The target is a DUF4351 domain-containing protein from Halarsenatibacter silvermanii.

Target sequence: MDFEEKLAELGLDEEMDAGVLQTRRRGALDVIKLLLDRRFSEEENKKAEKLLADCSYAELLFVVDRISEIKTLDDLKQLL

Starting antibody Fv, numbered sequentially along each chain: VH: QVQLQESGPGLVKPSETLSLTCTVSGYFHHFRIYWNWIRQPFGKGLEWMGYISRSGDTAFNPSLKNRVTISRDTSKNQFSLKLSSVTAADTAVYYCARMRHGLGMDYWGQGTTVTVSS VL: DIQMTQSPSSLSASVGDRVTITCRASQDIGFFVNWYQQKPGKAPKLLIYYTDDLQSGVPSRFSGSGSGTDYTFTISSLQPEDIATYFCQQYDGDTVTFGGGTKLEIK

Predicted starting complex, target first:
């Protein structure tokens, strides 16, 4: 399943209010950081933080959907 | 696999507009794709000129003083470069390249030489 | 505008030597540093991305490291086929900058 198919499945093919988008993006990011912090080394977490901070809400939701497949930073980068 | 190919005139007169097209084949569905133009004068370094994203957002090298326009035609899998008011200093090999999420330019065209001469 | 200062501009080394090339950014660029090899008459080829990840098909003698403003590219044991010009490149979330390049020659 590619990103475009996943975006449609998640209902992100329509424009969202900017304030709601910002709040939901922050929530997704916080959850991802919490889950990956336990799986990644300290060095991996520093790099993951910078990479995830650059992700859009749609990308973060795609990461959440695949979170069980992400065991290393390389897994995250291959996904993106 | 993805392939990129530059096309356009190899000779452009001073003060005119350089216009190039990059044709992309082997299309794929990554969310964050930047389609770049890079140039290299003979024997010199690489100079990034700008990109256009999948969503149509653009960014440009500030040193080119707003002479650069990048556009795309999604129906033809093409993106294009226009460089206005060219001089001999714009003589270079021009490359198009794909970058994914800031993770490097993994596919490049072969390059096309553009000479600016009277 | 982020500047990338690549050092040295040229380098001569023997087969088997360890070769080190550095890039320094004018501000923190958050691991978004990529390294390219360019042979005469060819387009650049990506070797290392996101500071230290090896691109598929690239020999393990190539490596990268760094953080913040200081980044290093290393060839652990120089081979004859490594004669090329090497470039670093940054992405700051908005724009792209290449380093000035390092021309590598074999003694």
């Amino acid at each position: 399943m590619d990103f475009e198919e996943k975006l449609a499945e998640l209902g992100l093919d329509e424009e969202m209010d900017a304030g709601v988008l910002q709040t939901r993006r922050r929530g997704a990011l916080d959850v991802i950081k919490l889950l990956l912090d336990r799986r990644f080394s300290e060095e991996e977490n520093k790099k993951a933080e910078k990479l995830l901070a650059d992700c859009s809400y749609a990308e973060l939701l795609f990461v959440v959907d695949r979170i069980s497949e992400i065991k290393t930073l390389d897994d995250l980068k291959q996904l993106l | 696999q993805v392939q990129l190919q530059e096309s356009g005139p190899g000779l452009v007169k001073p003060s005119e507009t350089l216009s190039l097209t990059c044709t992309v084949s082997g299309y794929f569905h990554h969310f964050r794709i930047y389609w770049n133009w890079i140039r290299q004068p003979f024997g010199k370094g690489l100079e990034w000129m700008g990109y256009i994203s999948r969503s149509g957002d653009t960014a440009f090298n500030p040193s080119l003083k707003n002479r650069v326009t990048i556009s795309r035609d999604t129906s033809k899998n093409q993106f294009s470069l226009k460089l206005s008011s060219v001089t001999a200093a714009d003589t270079a090999v021009y490359y198009c390249a794909r970058m994914r999420h800031g993770l490097g330019m993994d596919y490049w065209g072969q390059g096309t030489t553009v000479t600016v001469s009277s | 505008d982020i500047q990338m200062t690549q050092s040295p501009s040229s380098l001569s080394a023997s087969v088997g030597d360890r070769v080190t090339i550095t890039c320094r950014a004018s501000q923190d660029i958050g691991f978004f540093v990529n390294w390219y090899q360019q042979k005469p008459g060819k387009a650049p080829k990506l070797l290392i991305y996101y500071t230290d990840d090896l691109q598929s098909g690239v020999p393990s003698r190539f490596s990268g490291s760094g953080s913040g403003t200081d980044y290093t590219f290393t060839i652990s044991s120089l081979q004859p086929e490594d004669i090329a010009t090497y470039f670093c490149q940054q992405y700051d979330g908005d724009t792209v900058t290449f380093g000035g390049g390092t021309k590598l020659e074999i003694k």

Every structure and every effect on binding here is a computer's prediction rather than a measurement.

## Step 1: Two conservative swaps

Once heavy-chain R100K and light-chain F31Y are introduced, the predicted interaction weakens sharply. In the starting design, heavy-chain R100 hydrogen-bonds to the backbone of target K77, and light-chain F31 rests against target K46, K47 and K50. The variant has no reliable pose, so we can't tell which mutation matters. The starting design remains the current lead.

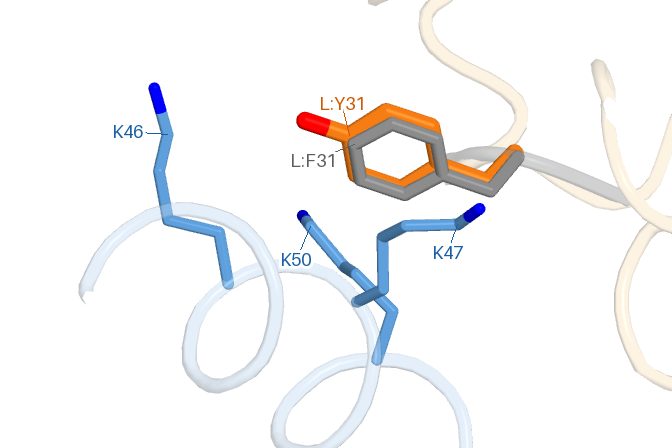
Light-chain F31Y beside target K46, K47 and K50, with the old side chain gray, the new one orange and target residues blue. The close-ups each come from a single predicted structure, whose polar contacts are dashed; the text counts only contacts that most of the models share.

## Step 2: A glycine in CDR-L1

Predicted binding after light-chain G30S: greatly reduced. The glycine only grazes target K50, yet with serine the complex can't be placed with confidence. The contacts don't explain this, though the loop may need glycine's backbone freedom. We keep G30.

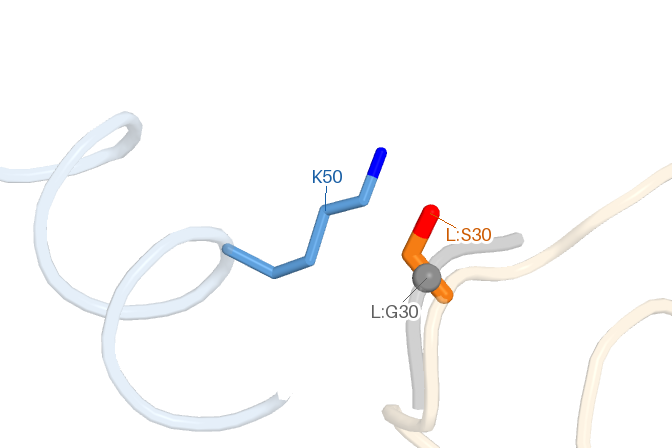
Light-chain G30S near target K50.

## Step 3: Facing the lysines

After light-chain F31W and D53S, the predicted affinity is higher. Tryptophan lies against the same target K46, K47 and K50, plausibly offering more surface to their long hydrocarbon stems. Serine trades a salt bridge with target K77 for a hydrogen bond, and removes a negative charge near target D74.

Elsewhere, heavy-chain H101 shifts from target D54 and E59 toward L51, and heavy-chain L103 meets target K77. We can't divide the credit, and both mutations enter the current lead.

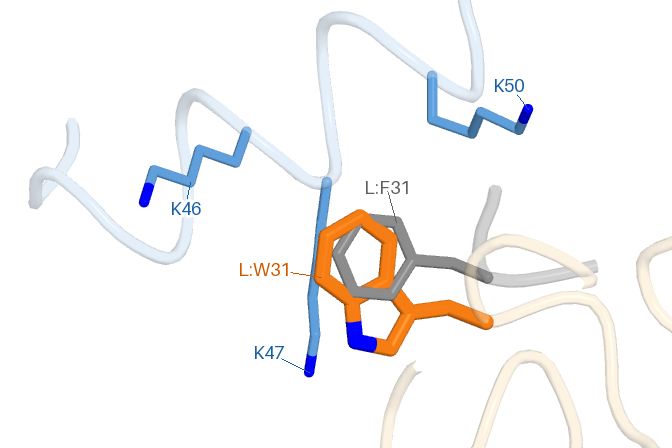
Light-chain F31W beside target K46, K47 and K50.

## Step 4: Proline in CDR-H1

For this complex, heavy-chain F31P is predicted to enhance affinity. Proline touches the same target residues as phenylalanine: F3, E59, F62 and L80. Next door, heavy-chain H30 gains a hydrogen bond to the backbone of target L79, while heavy-chain H101 loses touch with target L80. Perhaps proline helps by shaping the loop while keeping a nonpolar surface. We carry it forward.

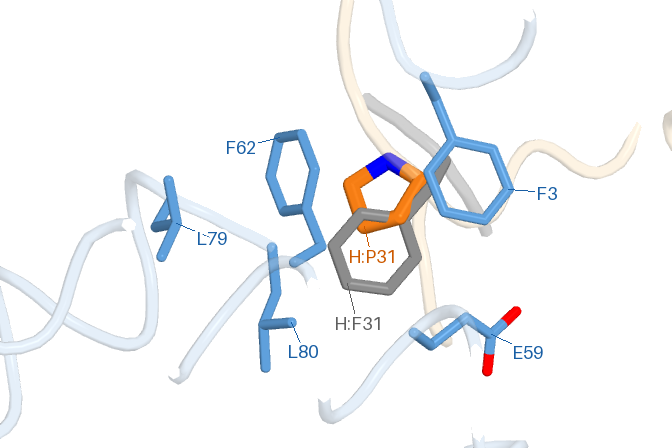
Heavy-chain F31P among target F3, E59, F62, L79 and L80.

## Step 5: Across two heavy-chain loops

What heavy-chain P31F, R32K and H101A do to predicted binding is strengthen it. The returning phenylalanine covers proline's contacts and adds target L79. Lysine keeps arginine's salt bridges with target D54 and E59 and also reaches C55. Both new residues form backbone-to-backbone hydrogen bonds with target L80, the last residue of that sequence.

Alanine gives up histidine's contacts with target L51 and settles against L80, while light-chain Y91 gains a hydrogen bond to target D54. The smaller side chain may let the loops seat more closely, but no mutation is tested alone. This combination becomes the current lead.

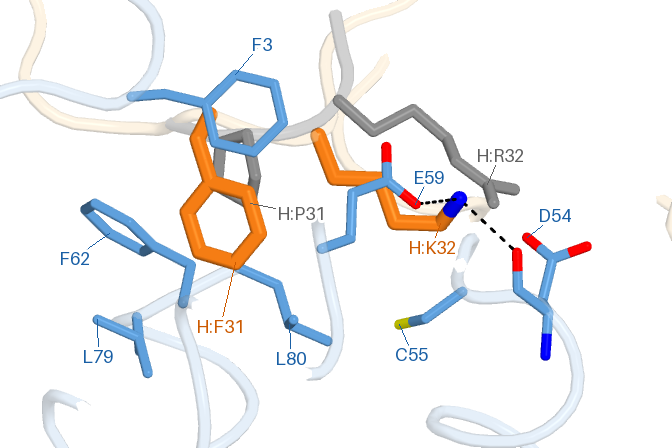
Heavy-chain R32K and P31F with target F3, D54, C55, E59, F62, L79 and L80.

## Step 6: A pair of aspartates

With light-chain W31D and S53D in place, the modelled interaction weakens. Both aspartates form salt bridges, D31 with target K50 and D53 with target K77. But tryptophan's contacts with target K46 and K47 disappear, as does the hydrogen bond from light-chain Y49 to target Q78. Exposed salt bridges compete with water and may not repay that loss. The current lead stands.

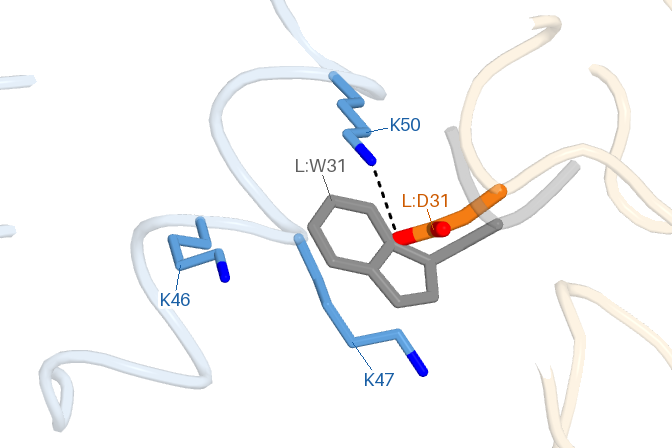
Light-chain W31D beside target K46, K47 and K50.

## Step 7: All three heavy-chain loops

Binding after heavy-chain F31Y, R54D and L103V: predicted to fall steeply, with no dependable pose. In the current lead, heavy-chain R54 forms a salt bridge with target E4, so aspartate would put acid against acid. Tyrosine brings a hydroxyl to a largely nonpolar patch, and valine shortens the side chain touching target L51 and K77. Any of these could contribute, and we keep none.

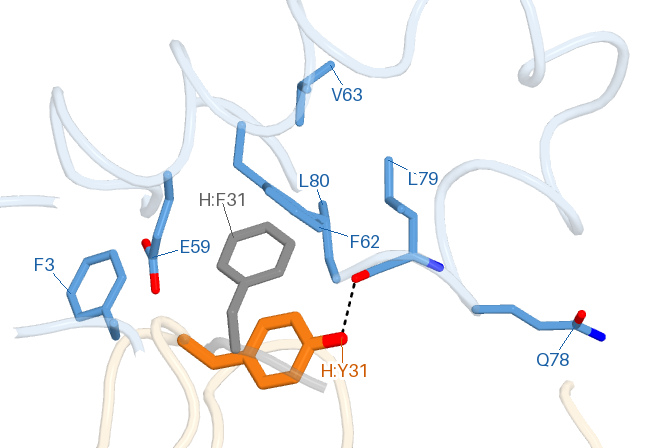
Heavy-chain F31Y among target F3, E59, F62, V63, Q78, L79 and L80.

## Step 8: A tyrosine in CDR-L2

After light-chain Y50V, the computed affinity is much lower. Tyrosine does two jobs here, hydrogen-bonding to the backbone of target K47 and nestling against K47, L51 and K77. Valine has neither the hydroxyl nor the reach, which may be why no convincing pose emerges. Y50 stays.

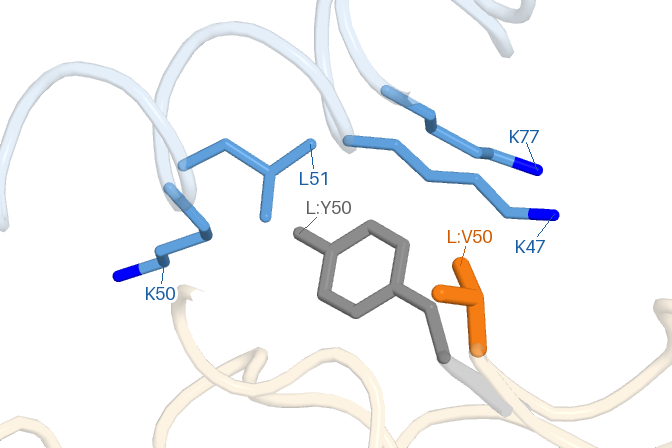
Light-chain Y50V with target K47, K50, L51 and K77.

## Step 9: Leucine, arginine and proline

Together, heavy-chain F31L and light-chain Y50R and S53P are predicted to reduce affinity greatly. The pose is uncertain, so we reason from the old contacts. Arginine would put positive charge between target K47 and K77, proline can't supply serine's hydrogen bond to target K77, and leucine removes the ring beside target F3 and F62. We stay with the current lead.

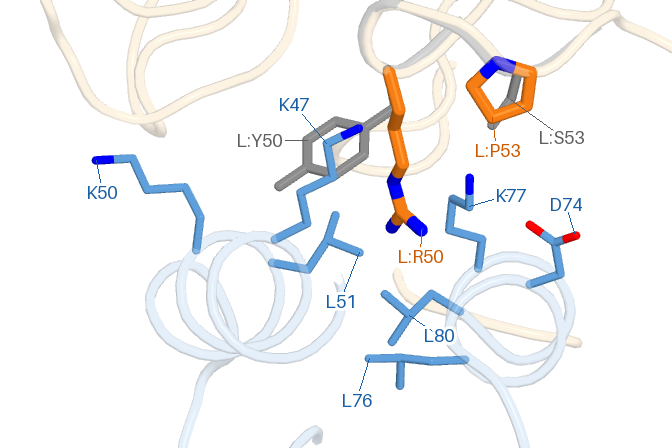
Light-chain Y50R and S53P, laid onto the earlier design's pose, with target K47, K50, L51, D74, L76, K77 and L80.

## Step 10: A glycine in CDR-L3

What light-chain G93K does to predicted binding is leave it about as it is. You might expect a salt bridge with target D54, but lysine, like glycine, only brushes that residue. An opposite charge nearby seems to add little unless it actually pairs up. We don't adopt the mutation.

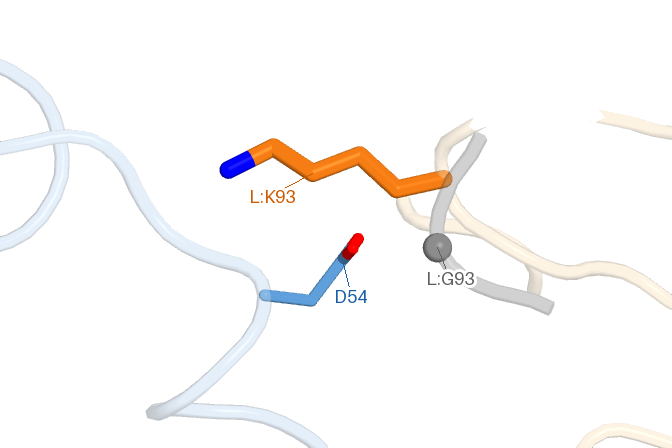
Light-chain G93K near target D54.

## Step 11: Neighbors in CDR-H1

Once heavy-chain F31Y and K32T are introduced, the predicted interaction weakens considerably. Tyrosine still touches target F3 and F62, but loses E59, L79 and L80. Threonine, short and uncharged, keeps a hydrogen bond to the backbone of target L80 but gives up the salt bridges with D54 and E59. Light-chain Y91 also lets go of target D54. The mutations appear to loosen a connected network, and neither is kept.

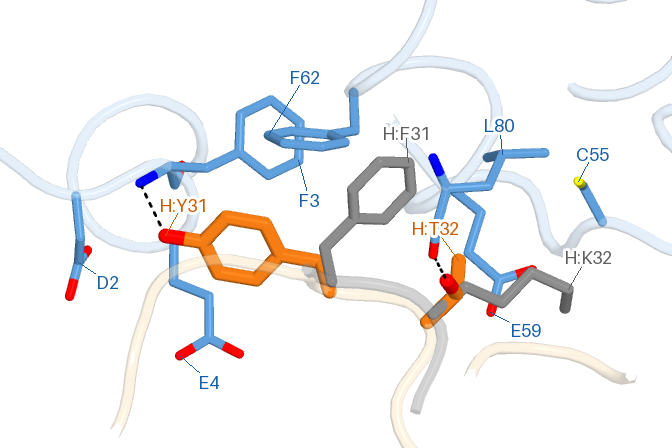
Heavy-chain F31Y and K32T with target D2, F3, E4, C55, E59, F62 and L80.

## Step 12: Tryptophan and asparagine

Modelled binding after heavy-chain F31W and light-chain D52N: much reduced. Tryptophan holds on to only target F3 and F62, suggesting that it is too bulky to sit as phenylalanine does. Neutral asparagine loses the salt bridge with target K47. Heavy-chain K32 also loses its backbone bond to target L80, and heavy-chain R54 its salt bridge with target E4. The current lead is unchanged.

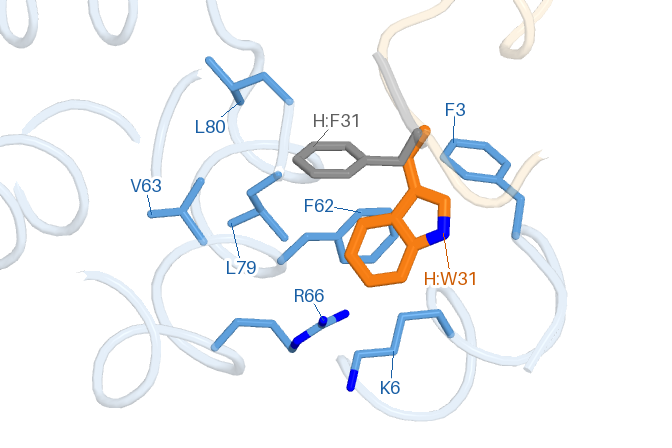
Heavy-chain F31W among target F3, K6, F62, V63, R66, L79 and L80.

## Step 13: CDR-H3 and CDR-L1

After heavy-chain A101G with light-chain I29L and F32Y, the expected affinity is far lower. Glycine loses alanine's contact with target L80. Tyrosine leaves target K50 and L51 for K47, while light-chain W31 loses target K46 and K47. L29 gains a backbone hydrogen bond to target K50, but that apparently can't offset the disturbed packing. We leave all three behind.

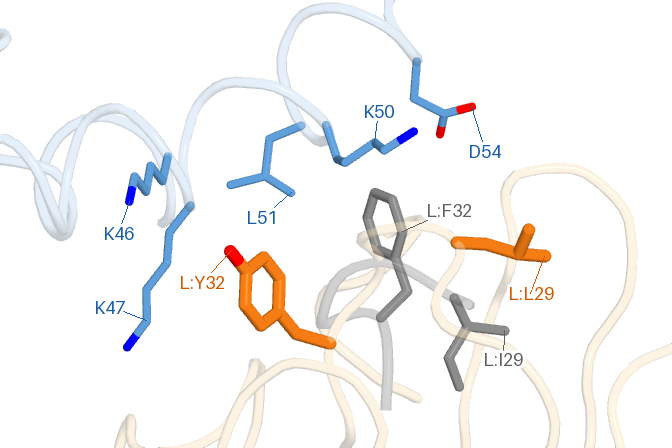
Light-chain F32Y and I29L with target K46, K47, K50, L51 and D54.

## Step 14: Changing side-chain sizes

For the modelled complex, heavy-chain F31L, R54G and L103F strongly reduce affinity, leaving no trustworthy pose. Glycine removes the side chain that touches target F3 and pairs with E4. Leucine may fill the neighboring nonpolar patch less well, and phenylalanine may crowd target L51 and K77. We can't separate these possibilities, and the current lead holds.

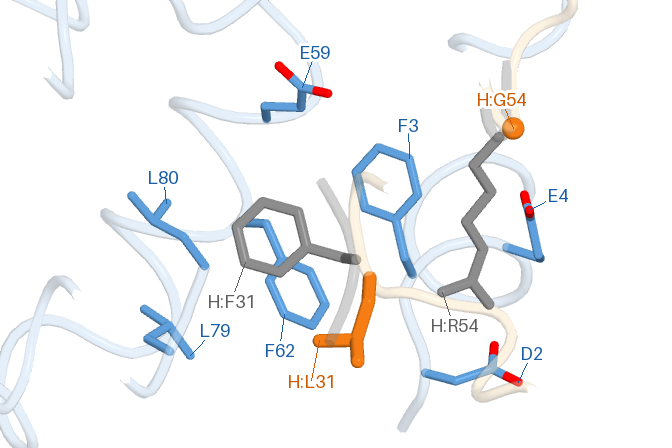
Heavy-chain F31L and R54G, laid onto the earlier design's pose, with target D2, F3, E4, E59, F62, L79 and L80.

## Step 15: Around CDR-L2

What light-chain Y49T, Y50L and D52P do to predicted binding is weaken it drastically. The framework residue Y49 normally hydrogen-bonds to target Q78, while Y50 and D52 hold target K47 through a hydrogen bond and a salt bridge. The replacements probably sacrifice all of these, though the pose is too uncertain to check. None goes forward.

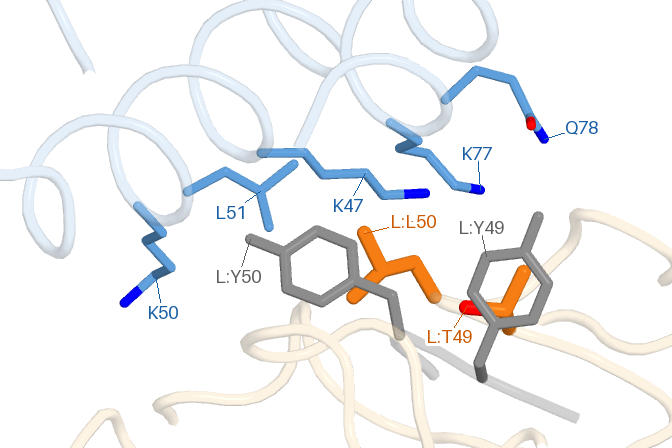
Light-chain Y50L and Y49T with target K47, K50, L51, K77 and Q78.

## Step 16: Aspartate in CDR-L1

When light-chain F32D is introduced, the computed interaction weakens greatly, and no clear pose remains. Phenylalanine lies against target K50 and L51. Aspartate could attract that lysine, but it offers the leucine little and brings negative charge near target D54. This spot seems to prefer a nonpolar ring, and we keep F32.

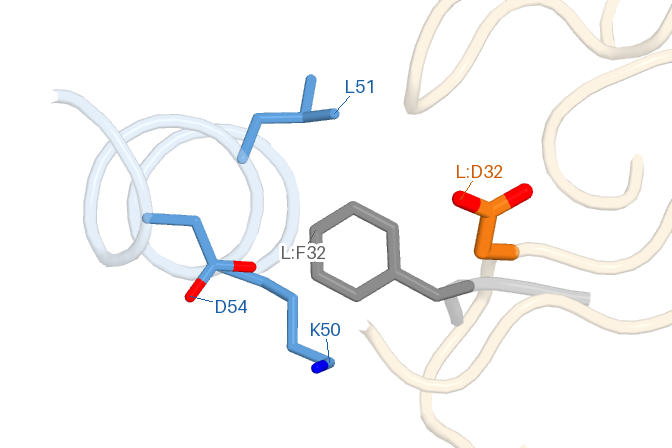
Light-chain F32D with target K50, L51 and D54.

## Step 17: CDR-H3 and CDR-L2

Predicted binding after heavy-chain R100K and L103H with light-chain D52W: sharply reduced, without a settled pose. Lysine may not reproduce arginine's hydrogen bond to the backbone of target K77. Histidine puts a polar ring against target L51, and tryptophan can't form the salt bridge with target K47. The cause remains unresolved, and we retain the current lead.

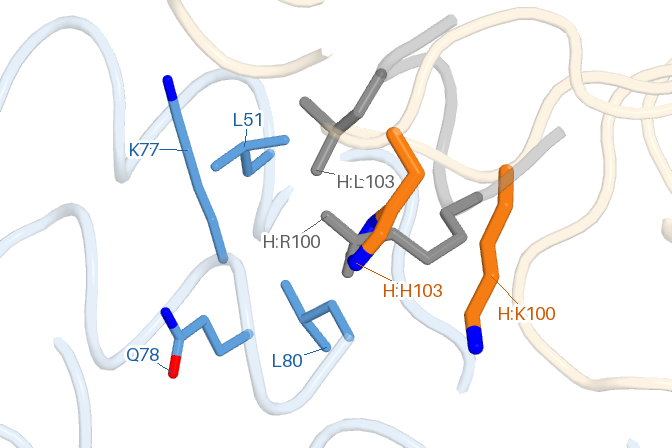
Heavy-chain L103H and R100K with target L51, K77, Q78 and L80.

## Step 18: Framework and CDR-L3

After light-chain Y49R and G93F, the predicted affinity is far lower. Arginine replaces the tyrosine bonded to target Q78 and may be repelled by target K77. Position 93 accepts lysine, but it may not accept a rigid ring. Without a credible pose we can't say which matters, and we keep neither.

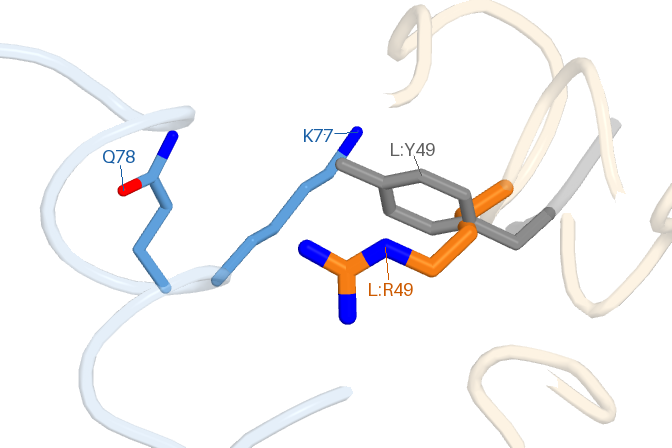
Light-chain Y49R beside target K77 and Q78.

## What this target wants

The best design overall comes from step 5, with heavy-chain R32K and H101A and light-chain F31W and D53S. Its interface is confidently modelled, and its predicted binding is far stronger than the starting design's.

Final sequence: VH: QVQLQESGPGLVKPSETLSLTCTVSGYFHHFKIYWNWIRQPFGKGLEWMGYISRSGDTAFNPSLKNRVTISRDTSKNQFSLKLSSVTAADTAVYYCARMRAGLGMDYWGQGTTVTVSS VL: DIQMTQSPSSLSASVGDRVTITCRASQDIGWFVNWYQQKPGKAPKLLIYYTDSLQSGVPSRFSGSGSGTDYTFTISSLQPEDIATYFCQQYDGDTVTFGGGTKLEIK

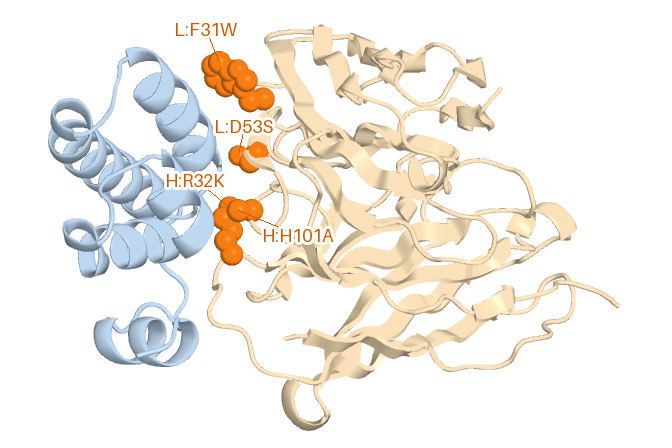
The final complex, target pale blue and binder pale orange, with side chains that differ from the start as orange spheres.

On the heavy chain, the predictions favor a nonpolar residue at position 31 against target F3, F62 and L80. The best design uses phenylalanine, though proline does well in an earlier background. They also favor positive charge at 32 for target D54 and E59, and at 54 for target E4. Small A101 sits against target L80, while R100 and L103 hold target K77.

On the light chain, the predictions favor aromatic rings along the target's lysines and L51: W31, F32 and Y50. Around them, D52 pairs with target K47, neutral S53 bonds to target K77, and Y49 and Y91 bond to target Q78 and D54.

The clearest things to avoid, each tested alone, are light-chain G30S, F32D and Y50V. Tyrosine, tryptophan and leucine at heavy-chain 31 also look unfavorable, though they appear only alongside other mutations. Above all, the predictions favor keeping close packing over trading it for extra charge, even on a surface this rich in lysine.